A methionine sits on a helix of the target, acyl carrier protein from Pseudomonas, with hydrophobic side chains and acidic residues around it. The binder is a nanobody modelled against this patch.

Target sequence: MDKADISSRIKEIIANKVGVPEGDVSEKSRFIDDLGADSLDLVELMMAVEDEFETVITDDEAESIKTVGQAIDLIFTKAR

Starting nanobody: QVQLVESGGSLVQPGGSLRLSCAASGRTDITLLMGWFRQAPGKEREFVAAITWRWGITNYADSAKGRFTLSRDNTKNTVYLQMNSLKPDDTAVYYCAALTESGSGSDEEGYAYWGQGTQVTVSS

In silico complex, binder last:
Amino acid sequence: MDKADISSRIKEIIANKVGVPEGDVSEKSRFIDDLGADSLDLVELMMAVEDEFETVITDDEAESIKTVGQAIDLIFTKAR
Amino acid sequence: QVQLVESGGSLVQPGGSLRLSCAASGRTDITLLMGWFRQAPGKEREFVAAITWRWGITNYADSAKGRFTLSRDNTKNTVYLQMNSLKPDDTAVYYCAALTESGSGSDEEGYAYWGQGTQVTVSS
């Protein structure tokens, strides 16, 4: 699974869960400050990502994620 | 099934502090969010605060921001609501609730499991 595929799938999940057009989601977008995600949005989003990529996001990993790009990078690392 | 038991409700003077606890048991593996709601006499039940079971992300009602702190101890399956600078308007029965399906974390209709409630009274 290449990074472009991961990016596309994560952006679709984010757009759906946060309720924004997918075109408004960029790798530089900050979940809270730019996309307006609240705490339940973040939990649902991260759980949807775990389900989509059949992986587990730890508390430490979650702390390091503030932007969409950071989420993509994390999943790409775990998919290798 | 998730079972919730609140404790810590008490009579306290204005300006005082109180810590509420909510102990969860049963199918806690299906819990997404733990919330606190309160209901004052003659009023509708209202959202106070919520914390995600995983990752510990908090959300507060405007009336709670800056005064209340919600935390969790996953080793004890317990969440805590630390209430500081209490005012008479904070007098209510406080309910712990668990959300197990997608929905609004600030909307009581999304919460499937509820505790019995614990009374908080702020009075001179």

Every structure and outcome here comes from computed predictions of the interface, and no affinity has been measured. Numbering runs sequentially along each chain, without an antibody scheme. Each step mutates the parent sequence, meaning the best nanobody so far. Residues belong to the nanobody unless marked as the target's.

## Step 1: Positions 33, 54 and 59

What follows from tyrosine in place of Leu33, lysine in place of Arg54 and phenylalanine in place of Asn59? Leu33 has no steady contact, Arg54 forms a salt bridge with target Glu50, and Asn59 grazes target Ser39.

Predicted binding is greatly reduced, and no reliable complex emerges. Lysine may reproduce arginine's bridge poorly, but the mutations cannot be judged separately.

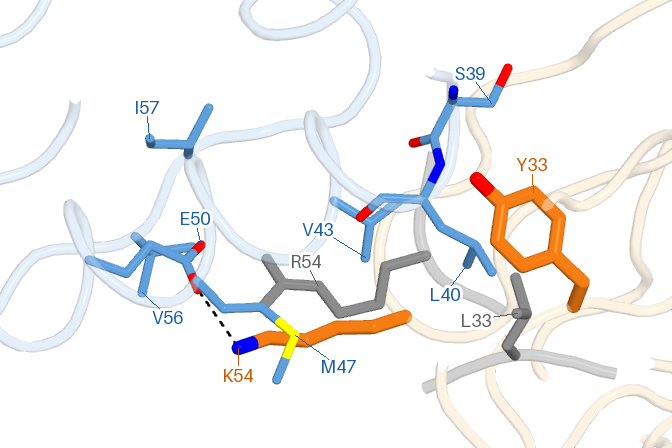
Lys54 and Tyr33 (orange) replace the old side chains (gray) near target Leu40, Met47 and Glu50 (blue). Each close-up shows one of several predicted models, with close polar atoms joined by dashes; the discussion ignores those that don't recur across predictions.

## Step 2: Positions 55 and 103

Trp55, in CDR2, lies against target Val43, Met46, Met47, Glu50, Asp59 and Ala62 and hydrogen-bonds to target Ile57's backbone, while Gly103 skims target Leu40 and Glu44. What about methionine in place of Trp55 and phenylalanine in place of Gly103?

The variant is far less likely to bind, by the model, which cannot place it confidently. Losing the broad indole ring and its hydrogen-bond donor is a plausible cause.

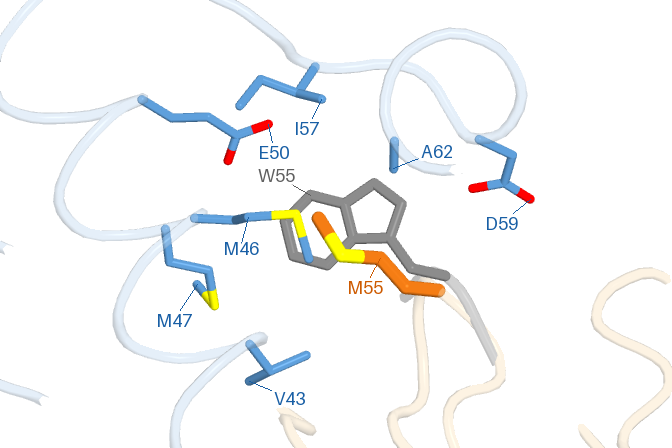
Met55, overlaid on the parent's pose, near target Val43, Met46 and Ile57.

## Step 3: Positions 102 and 105

In CDR3, Ser102 brushes target Glu44 and Gly105 brushes target Leu40. How do glycine in place of Ser102 and leucine in place of Gly105 fare?

Predicted binding is greatly improved, and this becomes the parent sequence. Leu105 rests on target Asp38 and Leu40, Gly102 stays marginal, and Asn59 gains hydrogen bonds to target Ser39. Covering the target's leucine probably helps, though altered loop flexibility may contribute.

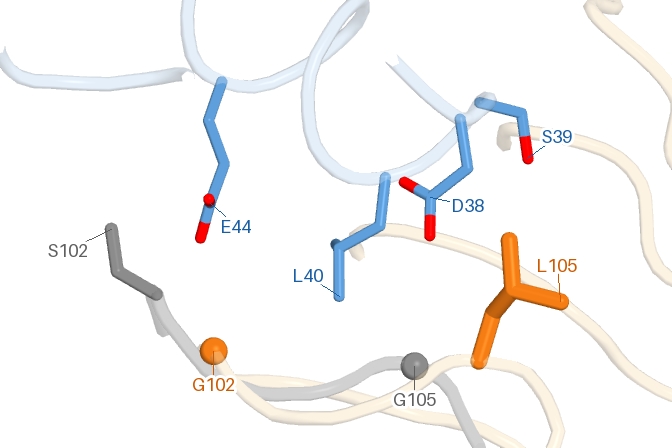
Leu105 and Gly102 with target Asp38, Leu40 and Glu44.

## Step 4: Position 33

Leu33 now leans on target Leu40. What does phenylalanine in place of Leu33 do?

The predicted effect is strongly negative, leaving the binding orientation uncertain. The position may lack room for an aromatic ring, which would also fit the tyrosine in step 1.

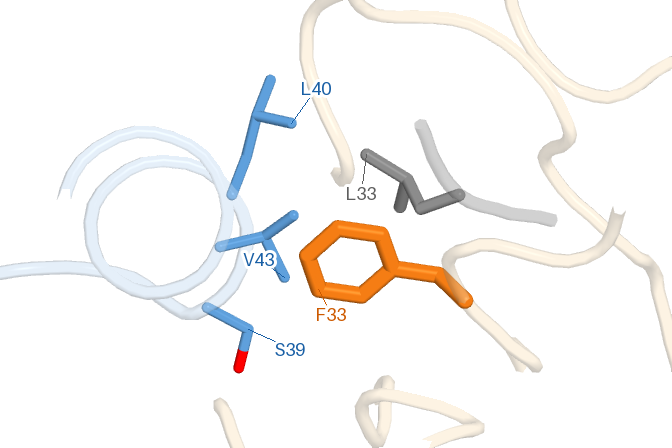
Phe33 with target Ser39, Leu40 and Val43.

## Step 5: Position 32

Leu32, in CDR1, touches target Leu40, Glu44 and Met47. What happens with arginine in place of Leu32?

This design is expected to be a stronger binder and is carried forward. Arg32 lies along target Met47, hydrogen-bonds to its backbone and forms salt bridges with target Glu50 and Asp51. A long chain with a positive tip seems well suited to this border between greasy and acidic surface.

The nanobody also shifts. Among other changes, its Ile57 moves from target Ser39 to Val43, and its Thr58 backbone gains a hydrogen bond to target Ser39.

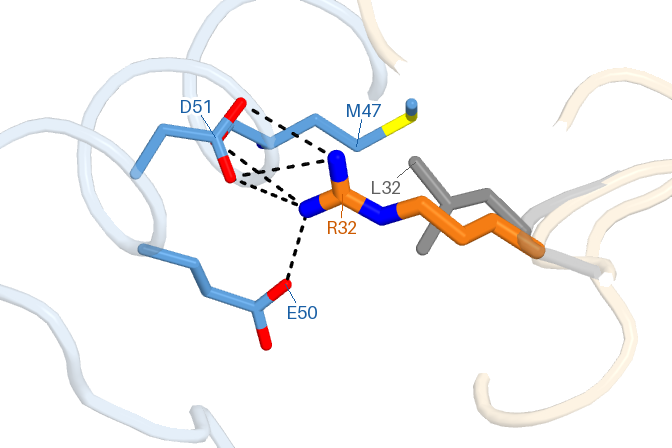
Arg32, with the old binder overlaid, near target Met47, Glu50 and Asp51.

## Step 6: Position 58

The nanobody's Thr58 bonds to target Ser39 through its backbone. Does histidine in place of Thr58 matter?

Predicted binding is reduced. The hydrogen bond survives and Leu33 gains contact with target Met47, so the contacts do not explain the decline.

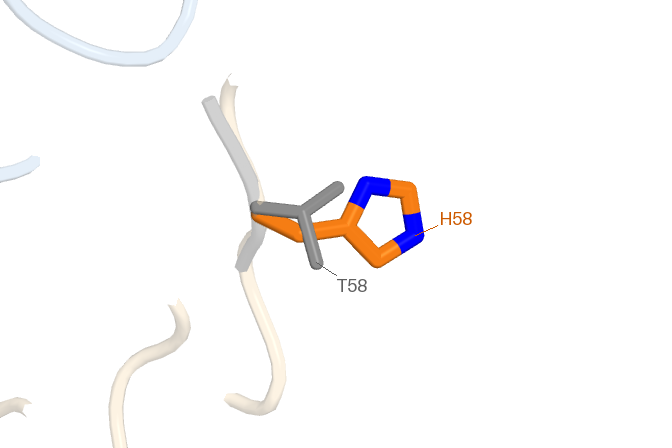
Histidine in place of Thr58, with no target residue close enough to draw.

## Step 7: Positions 103 and 105

Gly103 grazes target Lys17 and Glu44. Leu105 now covers target Leu40, Val43, Glu44 and Met47, its backbone hydrogen-bonding to that glutamate. What comes of serine in place of Gly103 and arginine in place of Leu105?

By the model, binding becomes much less likely, with no dependable arrangement. A charge probably suits leucine's largely hydrophobic seat poorly, although serine could also strain the loop.

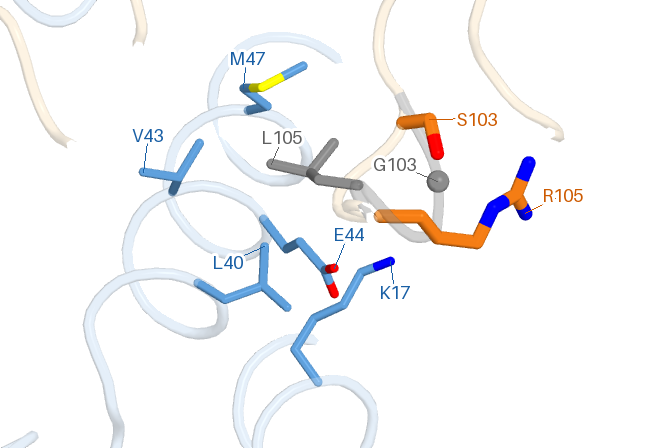
Arg105 and Ser103, overlaid on the parent's pose, near target Lys17, Leu40 and Glu44.

## Step 8: Positions 57 and 58

The nanobody's Ile57 meets target Val43, and its Thr58 backbone bonds to target Ser39. How do arginine in place of Ile57 and isoleucine in place of Thr58 compare?

A much weaker binder is expected. Arg57 touches target Val43 and Met46, hydrogen-bonds to target Ala62's backbone and pairs with target Glu63, while Ile58 has no steady contact. The new polar contacts may not repay the lost hydrogen bond and the cost of stripping water from arginine.

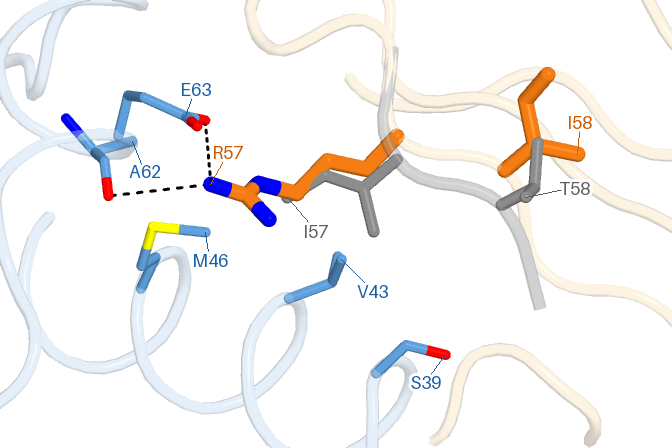
Arg57 and Ile58 with target Ser39, Val43, Ala62 and Glu63.

## Step 9: Positions 55 and 103

Trp55 still spans target Val43, Met46, Met47, Glu50 and Ala62 and bonds to target Ile57, while Gly103 skims target Lys17 and Glu44. What about asparagine in place of Trp55 and glutamine in place of Gly103?

Predicted binding falls sharply, and the model finds no convincing fit. Asparagine can donate a hydrogen bond but is probably too small and polar to cover this surface.

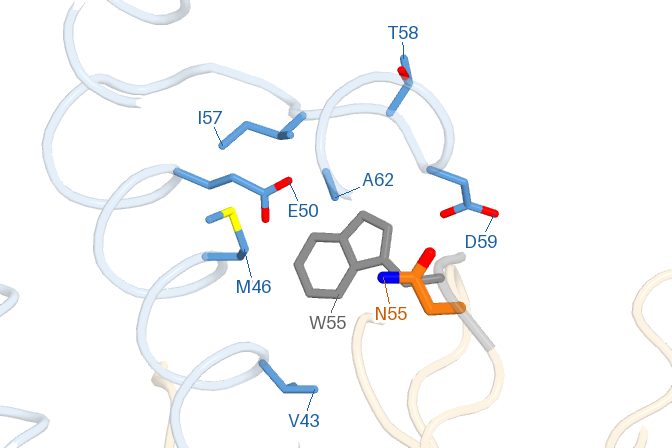
Asn55 with target Val43, Met46, Glu50 and Ile57.

## Step 10: Positions 52, 59 and 106

Thr52 touches target Val43, Asn59 bonds to target Ser39 and meets target Leu40, and Ser106 brushes that leucine. What results from serine in place of Thr52, phenylalanine in place of Asn59 and threonine in place of Ser106?

The predicted effect is positive, and all three enter the parent sequence. Ser52 keeps its contact, Phe59 covers target Leu40 and Val43, and Thr106 settles against target Leu40. Added hydrophobic contact apparently outweighs the lost hydrogen bonds to target Ser39 and Glu44, though no single mutation can take the credit.

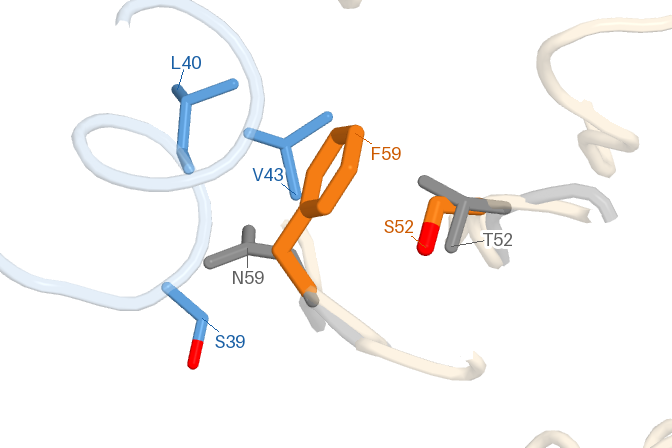
Phe59 and Ser52 with target Ser39, Leu40 and Val43.

## Step 11: Positions 31, 105 and 107

What is the effect of valine in place of Thr31, arginine in place of Leu105 and asparagine in place of Asp107? Only Leu105 has steady contacts, with target Leu40, Val43, Glu44 and Met47.

The design is expected to be a far weaker binder. Arg105 keeps those contacts except target Val43 and forms no salt bridge, while Arg54 leaves target Thr58. As in step 7, arginine is the likely culprit, but it is never tested alone.

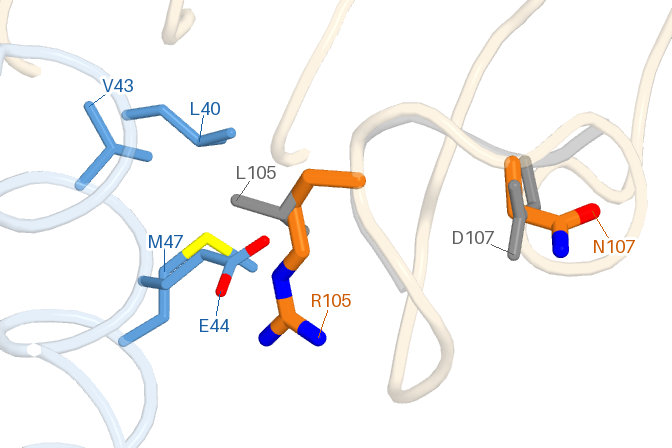
Arg105 and Asn107 with target Leu40, Val43, Glu44 and Met47.

## Step 12: Positions 32, 55 and 105

Arg32 pairs with target Glu50 and Asp51, while Trp55 and Leu105 both cover target Val43 and Met47. What follows from leucine in place of Arg32 and lysine in place of both Trp55 and Leu105?

Predicted binding is greatly reduced, and the complex is poorly defined. Removing salt bridges while putting charges onto hydrophobic surface probably combines several penalties.

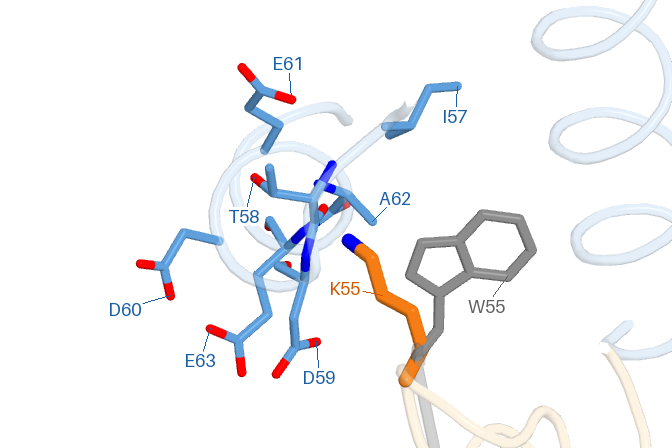
Lys55, overlaid on the parent's pose, near target Ile57, Asp59 and Ala62.

## Step 13: Positions 55, 57 and 59

The nanobody's Trp55, Ile57 and Phe59 all touch target Val43. How does it fare with leucine in place of Trp55, asparagine in place of Ile57 and leucine in place of Phe59?

It is far less likely to bind, by the model, and has no trustworthy placement. The replacements probably supply too little nonpolar surface.

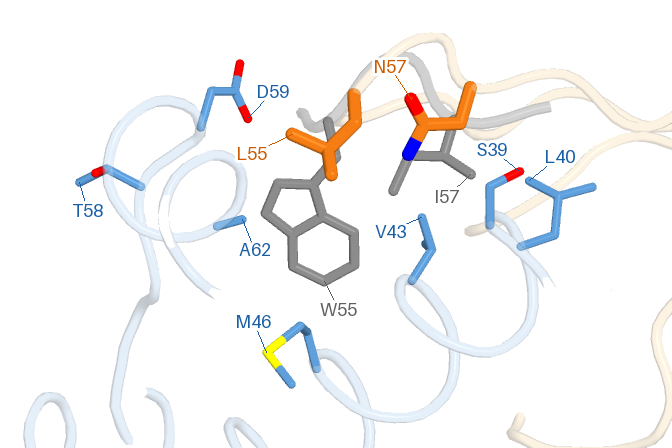
Leu55 and Asn57 with target Ser39, Val43 and Met46.

## Step 14: Positions 32, 54 and 57

Arg32 and Arg54 both pair with target Glu50, and the nanobody's Ile57 touches target Ser39 and Val43. What about asparagine in place of Arg32, serine in place of Arg54 and threonine in place of Ile57?

The predicted effect is strongly negative, with no clear binding mode. Short, neutral side chains cannot form salt bridges, which may account for much of the loss.

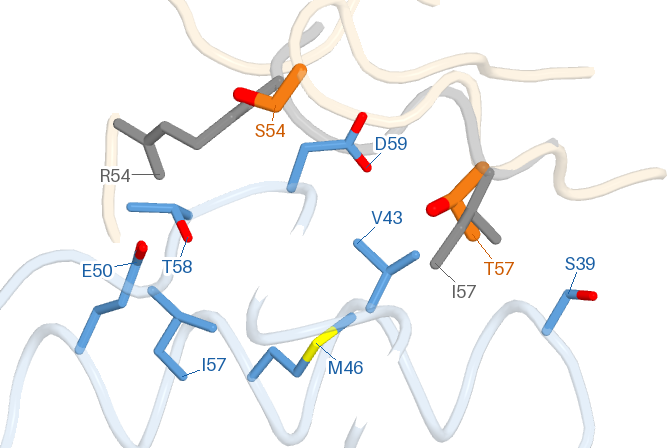
Thr57 and Ser54, overlaid on the parent's pose, near target Ser39, Val43 and Glu50.

## Step 15: Position 58

The nanobody's Thr58 now only grazes target Ser39. What does aspartate in place of Thr58 do?

Predicted binding is essentially unchanged, and the parent sequence keeps threonine. Asp58 is just as peripheral, which may be why its charge is tolerated.

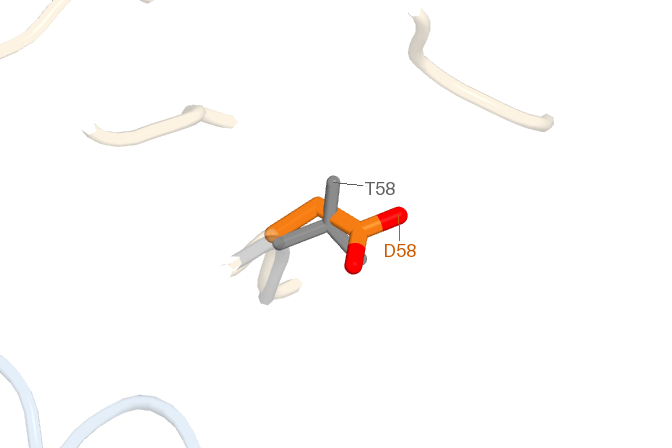
Aspartate in place of Thr58, with no target residue near enough to show.

## Step 16: Positions 32, 55 and 57

Arg32 bridges to target Glu50 and Asp51, Trp55 covers target Met46 and Met47, and the nanobody's Ile57 meets target Ser39 and Val43. What comes of phenylalanine in place of Arg32, valine in place of Trp55 and threonine in place of Ile57?

A much weaker binder is predicted, and its position on the target is uncertain. Phenylalanine and valine are hydrophobic, but presumably cannot stand in for arginine's charge and tryptophan's breadth.

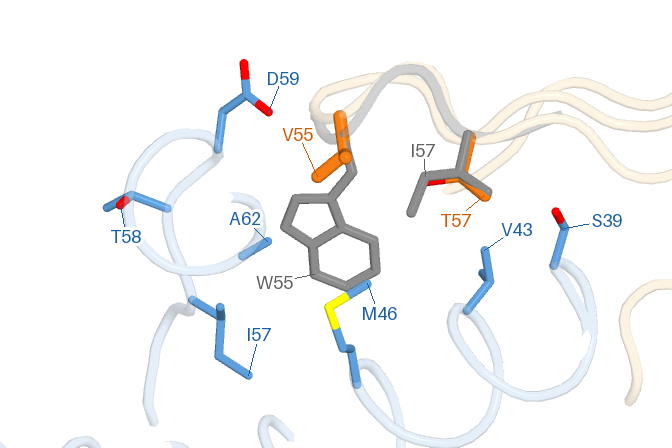
Val55 and Thr57, overlaid on the parent's pose, near target Val43, Met46 and Ala62.

## Step 17: Positions 33, 58 and 59

Leu33 skims target Val43 and Met47, the nanobody's Thr58 brushes target Ser39, and Phe59 covers target Leu40 and Val43. What happens with glutamine in place of Leu33, serine in place of Thr58 and tryptophan in place of Phe59?

Predicted binding drops steeply. The contacts stay the same and offer no explanation, though Leu33 might support the loops from within.

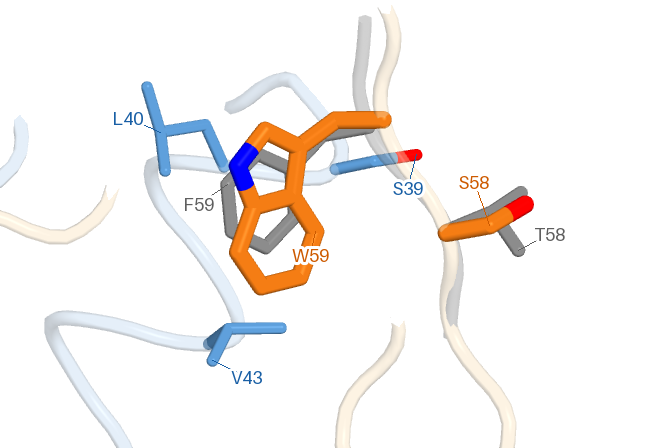
Trp59 and Ser58 with target Ser39, Leu40 and Val43.

## What the target favors

The best design combines steps 3, 5 and 10, carrying Arg32, Ser52, Phe59, Gly102, Leu105 and Thr106. Its interface is confidently modelled, and its predicted binding is far better than the starting nanobody's.

Final sequence: QVQLVESGGSLVQPGGSLRLSCAASGRTDITRLMGWFRQAPGKEREFVAAISWRWGITFYADSAKGRFTLSRDNTKNTVYLQMNSLKPDDTAVYYCAALTEGGSLTDEEGYAYWGQGTQVTVSS

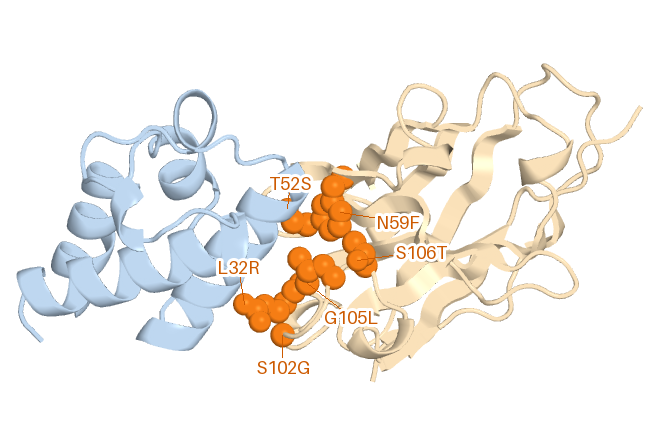
The final complex, with the target pale blue, the nanobody pale orange and side chains that differ from the start as orange spheres.

The predictions favor hydrophobic cover over target Leu40, Val43, Met46 and Met47. The nanobody supplies it with Leu105, Phe59, Ile57 and the large ring of Trp55, which also hydrogen-bonds to the target's backbone. Small side chains at 52 and 106 fill in beside them. At the acidic edge, the predictions favor long, positive side chains: Arg32 for target Glu50 and Asp51, and Arg54 for target Glu50.

They disfavor an aromatic ring at nanobody position 33 and histidine at 58. Every variant that replaces Trp55 or Arg54, or puts a polar or charged side chain at 57 or 105, is also predicted to bind much more weakly, although those mutations always come with others.